Scientist: The target is the ATP-dependent Clp protease adapter protein ClpS from Paracoccaceae: MSEKVVLLPKTATRSAPARPALHRVLLVNDDFTPRDFVVTVLGAVFRMGPERARGVMLTAHRRGCCVVAVFTREVAETKAGQATAMGTRAGYPLRFTTEPEC

The starting nanobody, numbered sequentially along its chain, is: QVQLVETGGGLVQPGGSLRLSCTASGFTISSDFTTWYRQAPGKQRELVAVIHSDDNATNYTDSVRGRFTISRDNTKNMVYLQMNSLKPEDTAVYYCNVPGYDSWGQGTQVTVSS

Co-folded model of the target and the binder:
């Protein structure tokens, strides 16, 4: 399995701060992307089961957005971009964003 | 030129079956997953099925779950979509796509007509 939440060991570099900057990926609510499409994207990019994916969508609907995963910055940006592009290619305004986990 | 090539479409009666194929021309697919989309006339493209390259895990849109099967041939770097129990609403042009490659092929027409 090539997709996972990636946390780098904080001891990987003895001479510098070892803690990687973690970023969360957020699903941003929209009223146009079909639910089934969103569930399939969440499964494909984030390996999310359909029950959990539907819960994420409900939370995004109620609150405007929902955290879907946490990765290092580069992985989070790549996954958010992949998921957003799947929507764009289908003509939907589906959007995933990233922000620091701070 | 880099492009994805879809084949295997055709005209079929309801309840029939077709197998679509996806190959890359001019490059090796090295992405995390391969996706089938479809687009019916006057509609937006919709996602149909996804297969992951590392473990062959799959995901499907609800309307095709149980009827369509996406698979890979690891020796040929090809991806297939087996479509069974076809319905008129499956009529569309089918496209494959991979992350990081922003090309659409010509697609392959599937027509399900009584």
């Amino acid at each position: 399995m090539s997709e996972k939440v990636v946390l780098l060991p904080k001891t990987a570099t003895r001479s510098a701060p070892a803690r990687p900057a973690l970023h969360r990926v957020l699903l941003v609510n929209d009223d146009f992307t079909p639910r089934d499409f969103v569930v399939t994207v969440l499964g494909a990019v984030f390996r999310m089961g359909p029950e959990r994916a539907r819960g994420v969508m409900l939370t995004a609907h109620r609150r405007g957005c929902c955290v879907v995963a946490v990765f290092t910055r580069e992985v989070a940006e790549t996954k958010a971009g992949q998921a957003t592009a799947m929507g764009t290619r289908a003509g939907y305004p589906l959007r995933f964003t990233t922000e620091p986990e701070c | 030129q880099v492009q994805l090539v879809e084949t295997g479409g055709g005209l079929v009666q309801p309840g029939g079956s077709l197998r679509l194929s996806c190959t890359a021309s001019g490059f090796t697919i090295s992405s995390d997953f391969t996706t089938w989309y479809r687009q019916a006339p006057g509609k937006q493209r919709e996602l149909v099925a996804v297969i992951h390259s590392d473990d062959n895990a799959t995901n499907y849109t609800d309307s095709v779950r149980g009827r369509f099967t996406i698979s890979r041939d690891n020796t040929k770097n090809m991806v297939y979509l087996q479509m069974n129990s076809l319905k008129p609403e499956d009529t569309a042009v089918y496209y494959c796509n991979v992350p990081g490659y922003d090309s659409w092929g010509q697609g392959t027409q599937v027509t399900v007509s009584s």

Colleague: The structures and binding outcomes here are all computer predictions, not measurements.

Scientist: The first mutant has P99V and Y101V in the binder's CDR3, where P99 rests against the target's Q82 and Y101 grazes its R89. Does predicted binding match, exceed or fall short of the starting design's?

Colleague: It exceeds it, so this becomes the template for further edits. V99 makes no lasting contact, but V101 forms a backbone hydrogen bond to R89. A smaller side chain may let the loop settle closer, though neither edit can be credited alone.

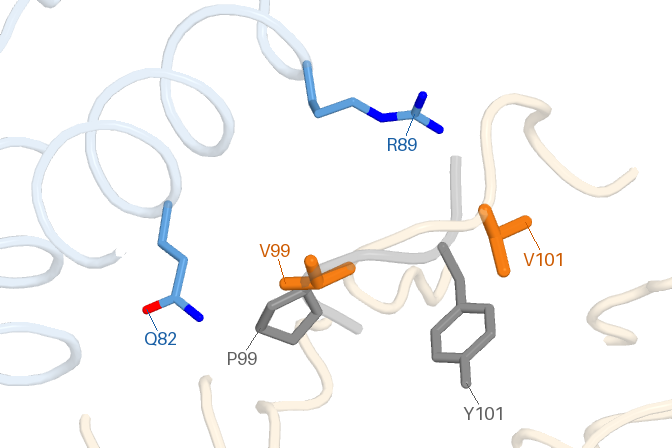
P99V and Y101V near the target's Q82 and R89, with old side chains gray, new ones orange and target residues blue. Here and below, any dashes link polar atoms that lie close in one sampled model; the text goes by what most predictions agree on, which may be fewer bonds.

Scientist: In CDR2, D54 only brushes the target's R47. How does D54E affect predicted affinity?

Colleague: Not discernibly, and the template stays. E54 finds no stable partner, and the binder's L47 loses contact with the target's M86. Position 54 seems peripheral enough to accept either acid.

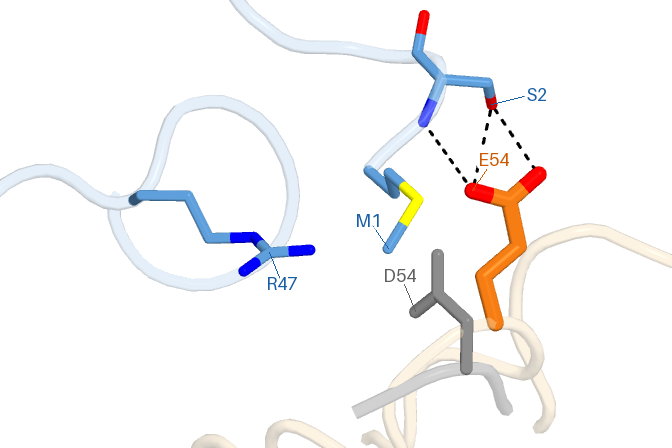
D54E with the target's M1, S2 and R47.

Scientist: D32 in CDR1 hydrogen-bonds to the target's Q82, and N97 in CDR3 lies against its R89. Is a mutant with D32S and N97Q predicted to bind more tightly?

Colleague: No, far less tightly, and it cannot be placed reliably on the target. Serine may be too short to reach Q82, or glutamine too long beside R89.

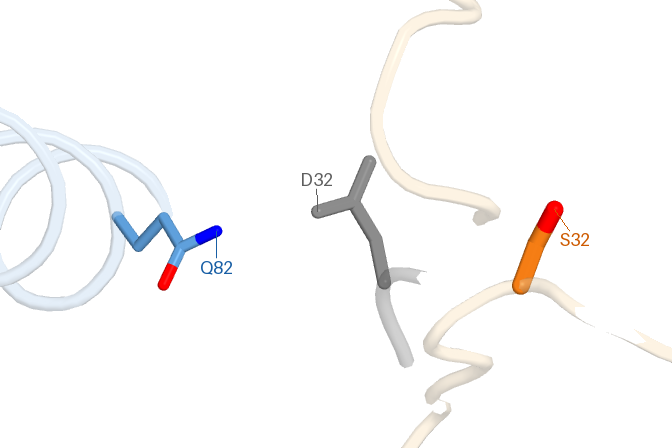
D32S laid onto the template's pose, beside the target's Q82.

Scientist: Next come F33L and H52D. F33 in CDR1 contacts the target's V45, Q82 and M86. H52 in CDR2 hydrogen-bonds to the target's A44 backbone and to R47, which it also leans against. Is this a poorer binder in the model?

Colleague: No, it is predicted to be far better, and becomes the template. L33 keeps only Q82, while D52 forms a salt bridge with R47. The binder's V50 now reaches M86, and its R45 gains a backbone hydrogen bond to the target's Y92, though its Q44 loses one to the target's G91. Pairing an acid with arginine plausibly helps, but the leucine may contribute too.

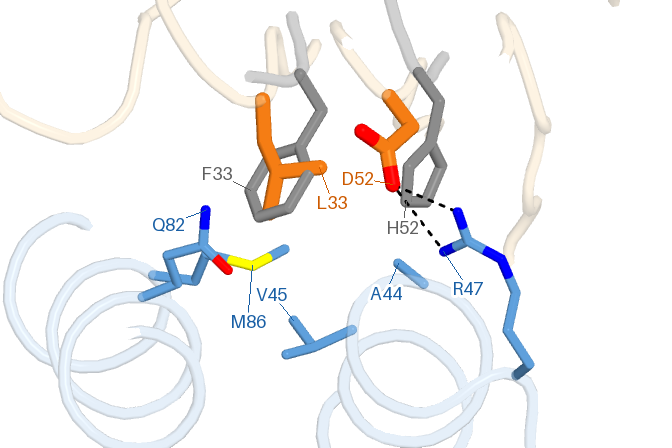
F33L and H52D among the target's A44, V45, R47, Q82 and M86.

Scientist: N59 in CDR2 sits against the target's G43 and A44, hydrogen-bonding to the G43 backbone. Should N59L bind worse than the template?

Colleague: Yes, far worse by prediction, with no dependable binding pose. Leucine is similar in size but cannot hydrogen-bond through its side chain, so this spot on the target's helix probably needs a polar partner.

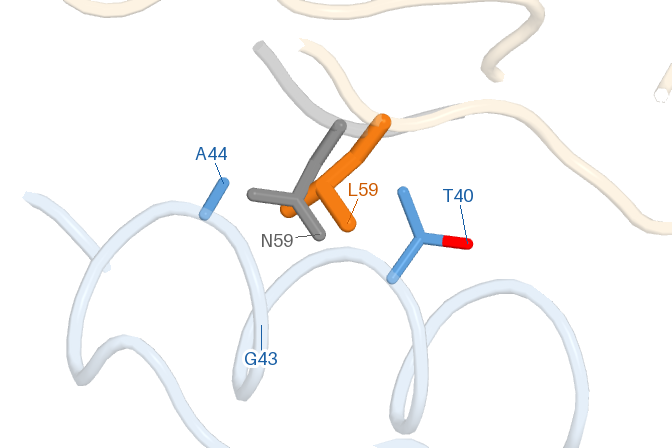
N59L beside the target's T40, G43 and A44.

Scientist: Take L33I with D52G, where L33 touches the target's Q82 and D52 pairs with its R47. How does predicted binding compare with the template's?

Colleague: It falls far short, and the docking is uncertain. Glycine cannot make the salt bridge and may loosen CDR2, although isoleucine's branching near the backbone could also fit badly.

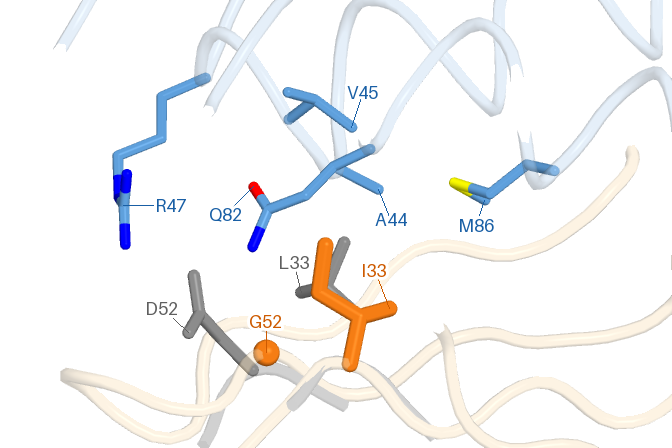
L33I and D52G with the target's A44, V45, R47, Q82 and M86.

Scientist: D55 in CDR2 also forms a salt bridge with the target's R47, while S103 in CDR3 has no regular partner. What do D55N and S103D do to modelled affinity?

Colleague: It drops sharply. N55 only skims R47, and D103 stays unengaged. The binder's D32 and R45 lose their hydrogen bonds, though Q44 regains its own. Asparagine keeps the shape without the charge, which suggests the charge matters, but S103D may share the blame.

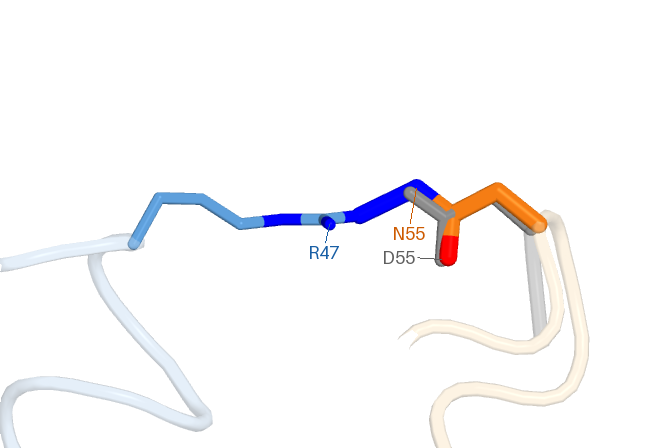
D55N beside the target's R47.

Scientist: D102 in CDR3 makes only slight contact with the target's R89. Is D102F expected to bind more tightly?

Colleague: No, much less tightly in the model. Yet F102 makes a backbone hydrogen bond to R89, the binder's Y37 gains contact there, and its D52 and A57 settle against the target's R47. These contacts don't explain the decline. Losing a negative charge near an arginine might.

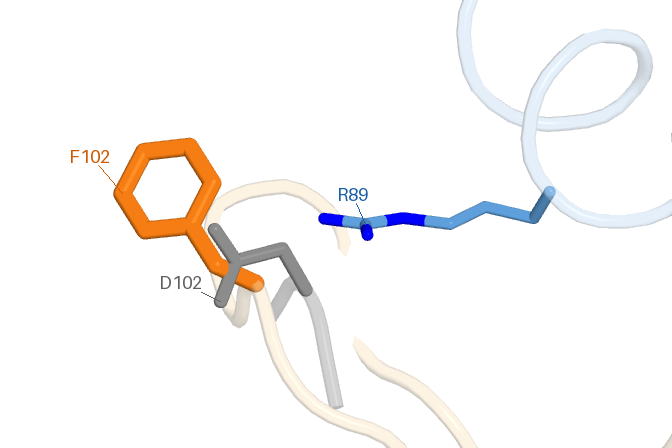
D102F beside the target's R89.

Scientist: Now combine D102F with V99T. In this template, V99 contacts the target's Q82, and D102 grazes R89. Is that predicted to be a poorer binder?

Colleague: Yes, much poorer, with no trustworthy pose. D102F is already damaging alone, so this says little about threonine, except that it offers no rescue.

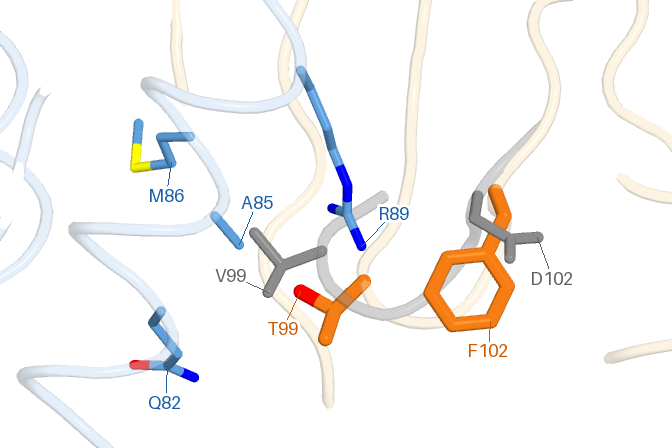
V99T and D102F near the target's Q82, A85, M86 and R89.

Scientist: D52 pairs with the target's R47, which the binder's A57 just brushes. Should the CDR2 mutant with D52R and A57S bind worse?

Colleague: Yes, it is predicted to be worse. R52 hydrogen-bonds to the target's A44 backbone and lies against R47, but brings positive charge close to both R47 and the target's K79. S57 remains marginal. The binder's D54 picks up a salt bridge with R47, perhaps cushioning the likely repulsion.

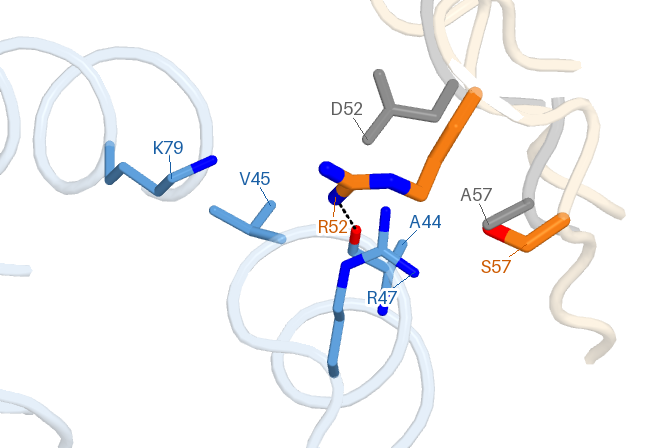
D52R and A57S with the target's A44, V45, R47 and K79.

Scientist: T34 in CDR1 has no consistent contact with the target. Does T34S retain, exceed or fall short of the template's predicted binding?

Colleague: It exceeds it, and this mutant becomes the template. S34 has no partner either, so contacts don't account for the gain. Removing a methyl group might subtly alter how the loop sits.

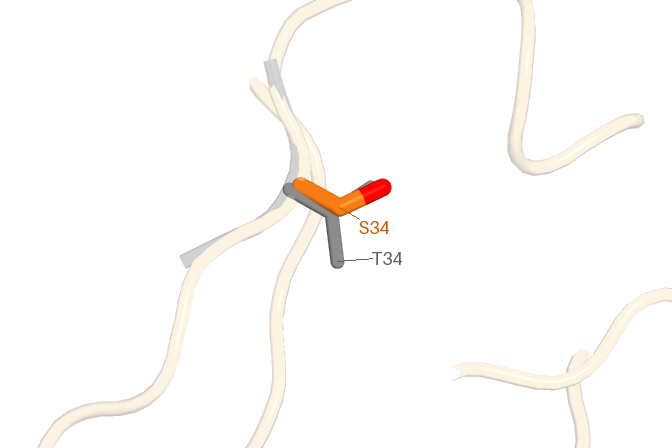
T34S, with no target residue close enough to draw.

Scientist: In this template, D102 makes a backbone hydrogen bond to the target's R89. What is the effect of D102L on predicted affinity?

Colleague: It decreases greatly. L102 hardly reaches R89, and the binder's N97 loses contact with it, though N59 gains a hydrogen bond to the target's T40 backbone. As with phenylalanine, a hydrophobic side chain seems a poor substitute for an acid here.

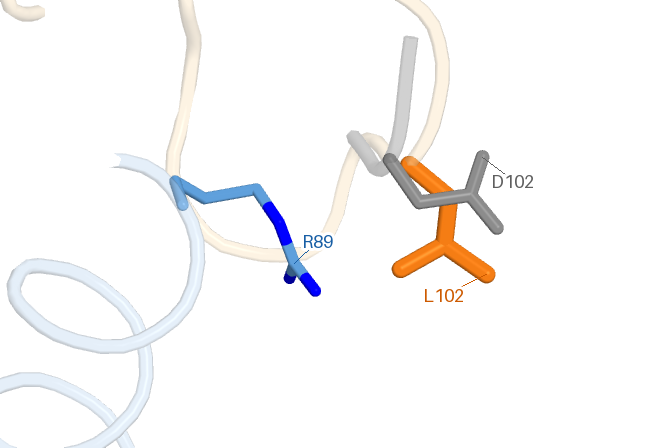
D102L beside the target's R89.

Scientist: D52 bridges to the target's R47, and S103 now lightly touches its R89. Do D52W and S103N give tighter predicted binding?

Colleague: No, far weaker, and the model settles on no clear pose. Tryptophan removes the charge and adds considerable bulk, a likely cause, though S103N is not tested separately.

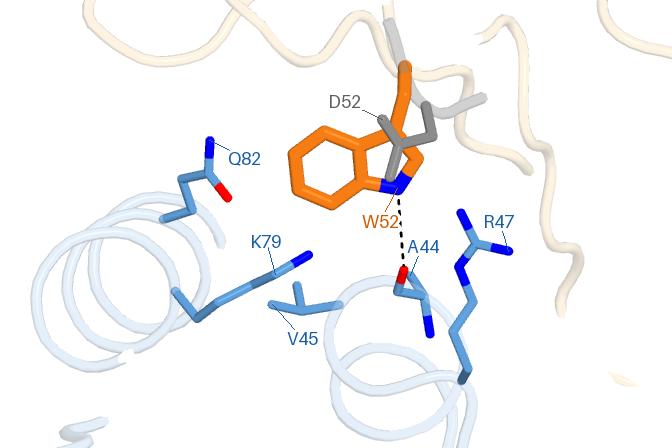
D52W among the target's A44, V45, R47, K79 and Q82.

Scientist: D32 hydrogen-bonds to the target's Q82. Does D32T alone make a poorer binder?

Colleague: Yes, a much poorer one is predicted. T32 only grazes Q82, and the binder's N97 slips away from the target's R89. A hydroxyl apparently cannot replace the carboxylate, which also fits the earlier serine mutant.

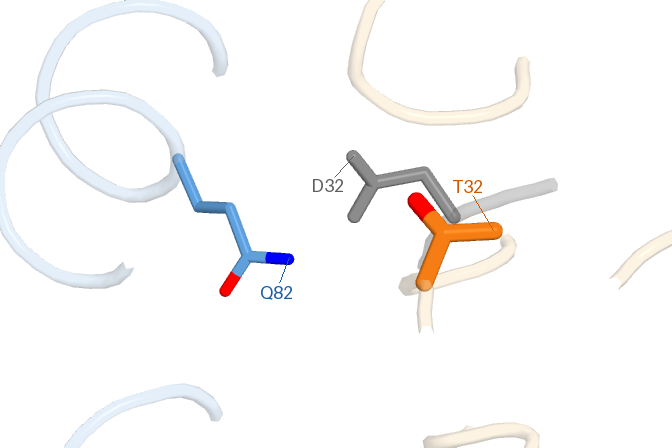
D32T beside the target's Q82.

Scientist: D55 supplies the other salt bridge to the target's R47. Should we expect D55V to bind worse?

Colleague: Yes, far worse in the prediction, and its placement is unreliable. Valine offers neither charge nor side-chain hydrogen bonds. Together with the asparagine mutant, this suggests that R47 needs this acid even when D52 is present.

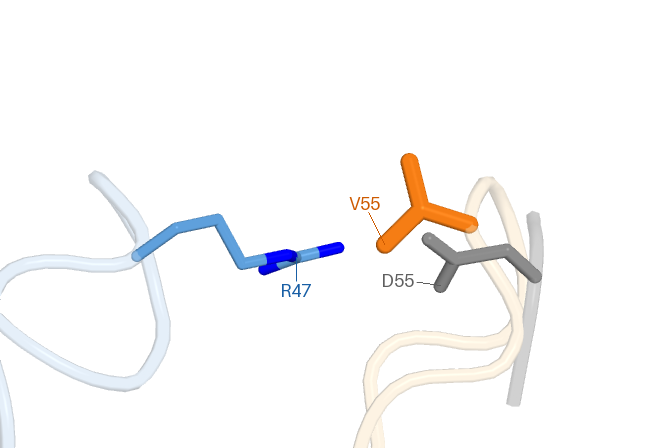
D55V laid onto the template's pose, beside the target's R47.

Scientist: Consider D52I and D102G, which replace the salt bridge partner of the target's R47 and a backbone hydrogen-bond partner of its R89. Where does predicted binding stand against the template's?

Colleague: Far below it, without a convincing pose. Acids disappear beside both arginines, and glycine may make CDR3 floppier. Either edit could be enough.

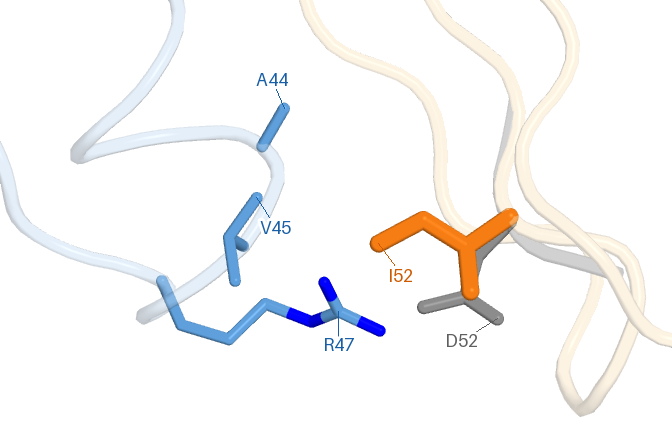
D52I laid onto the template's pose, near the target's A44, V45 and R47.

Scientist: N97 rests against the target's R89. How does N97F change the computed affinity?

Colleague: It falls steeply. F97 still contacts R89 and the binder's Y37 joins it, but V99 loses the target's M86. The ring may crowd CDR3 out of position. A preference for a small residue would fit the glutamine mutant too.

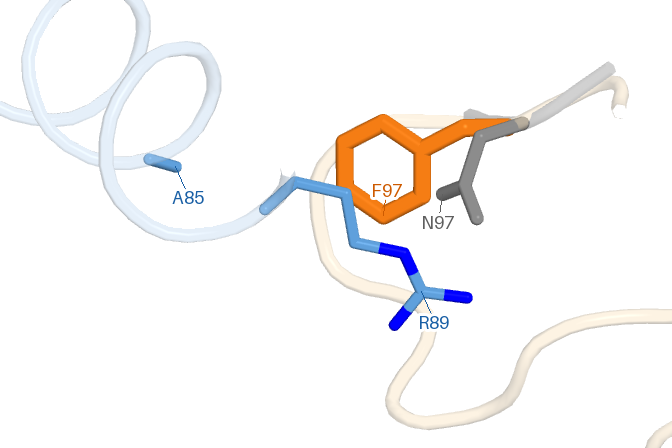
N97F with the target's A85 and R89.

Scientist: And D32Y, replacing the aspartate that hydrogen-bonds to the target's Q82: is it predicted to bind more tightly?

Colleague: No, far less tightly, and no pose is well supported. Since small and large replacements alike fare badly, aspartate's charge and geometry probably matter more than size alone.

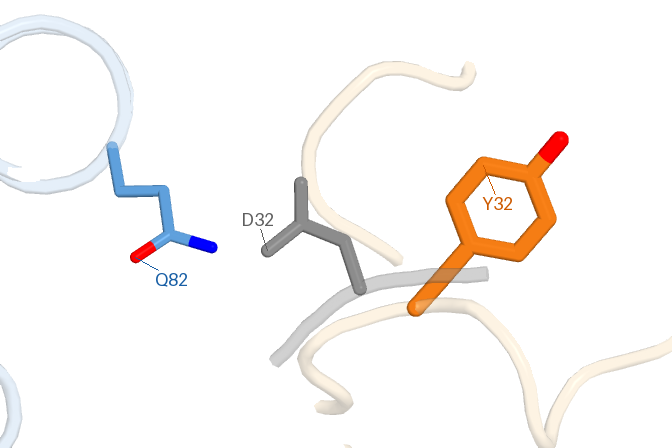
D32Y beside the target's Q82.

Scientist: Which design is best overall?

Colleague: The template carrying F33L, T34S, H52D, P99V and Y101V. It has a confidently modelled interface and is predicted to bind far better than the starting design. Its sequence is: QVQLVETGGGLVQPGGSLRLSCTASGFTISSDLSTWYRQAPGKQRELVAVIDSDDNATNYTDSVRGRFTISRDNTKNMVYLQMNSLKPEDTAVYYCNVVGVDSWGQGTQVTVSS

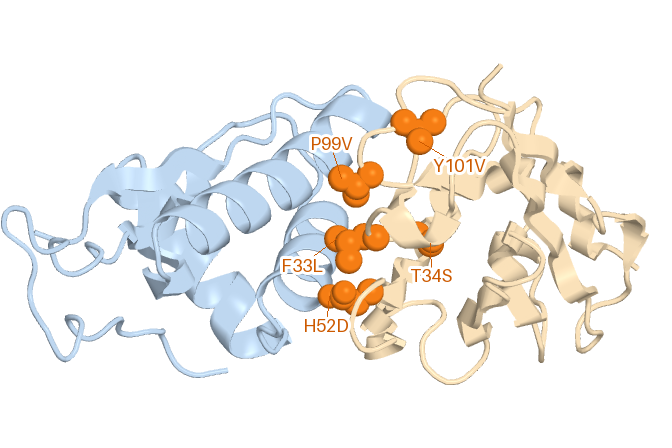
The final complex, with the target pale blue, the binder pale orange and the side chains that differ from the start as orange spheres.

Scientist: So what does this target want from a binder?

Colleague: The predictions favor short acids at binder positions 52 and 55 facing the target's R47, at 32 facing Q82, and at 102 near R89. They also favor the small amides N59, against the target's G43 and A44, and N97, against R89. Modest aliphatic residues suit 33 and 99 beside Q82, and 101 beside R89, although those arrived in paired edits. Serine is preferred to threonine at 34, and 54 accepts either acid.

The binder's Y37, L47 and V50 together cover the target's helical patch of F37, T40, A44, M86 and A90. Its Q44 and R45 meet the target's Y92, D62 pairs with the target's R54, and W104 lies against R89, but none of these binder positions is varied.

The predictions argue against neutralizing the key aspartates, putting positive charge at 52, or introducing bulky hydrophobic residues at 59, 97 or 102, even where they add contacts.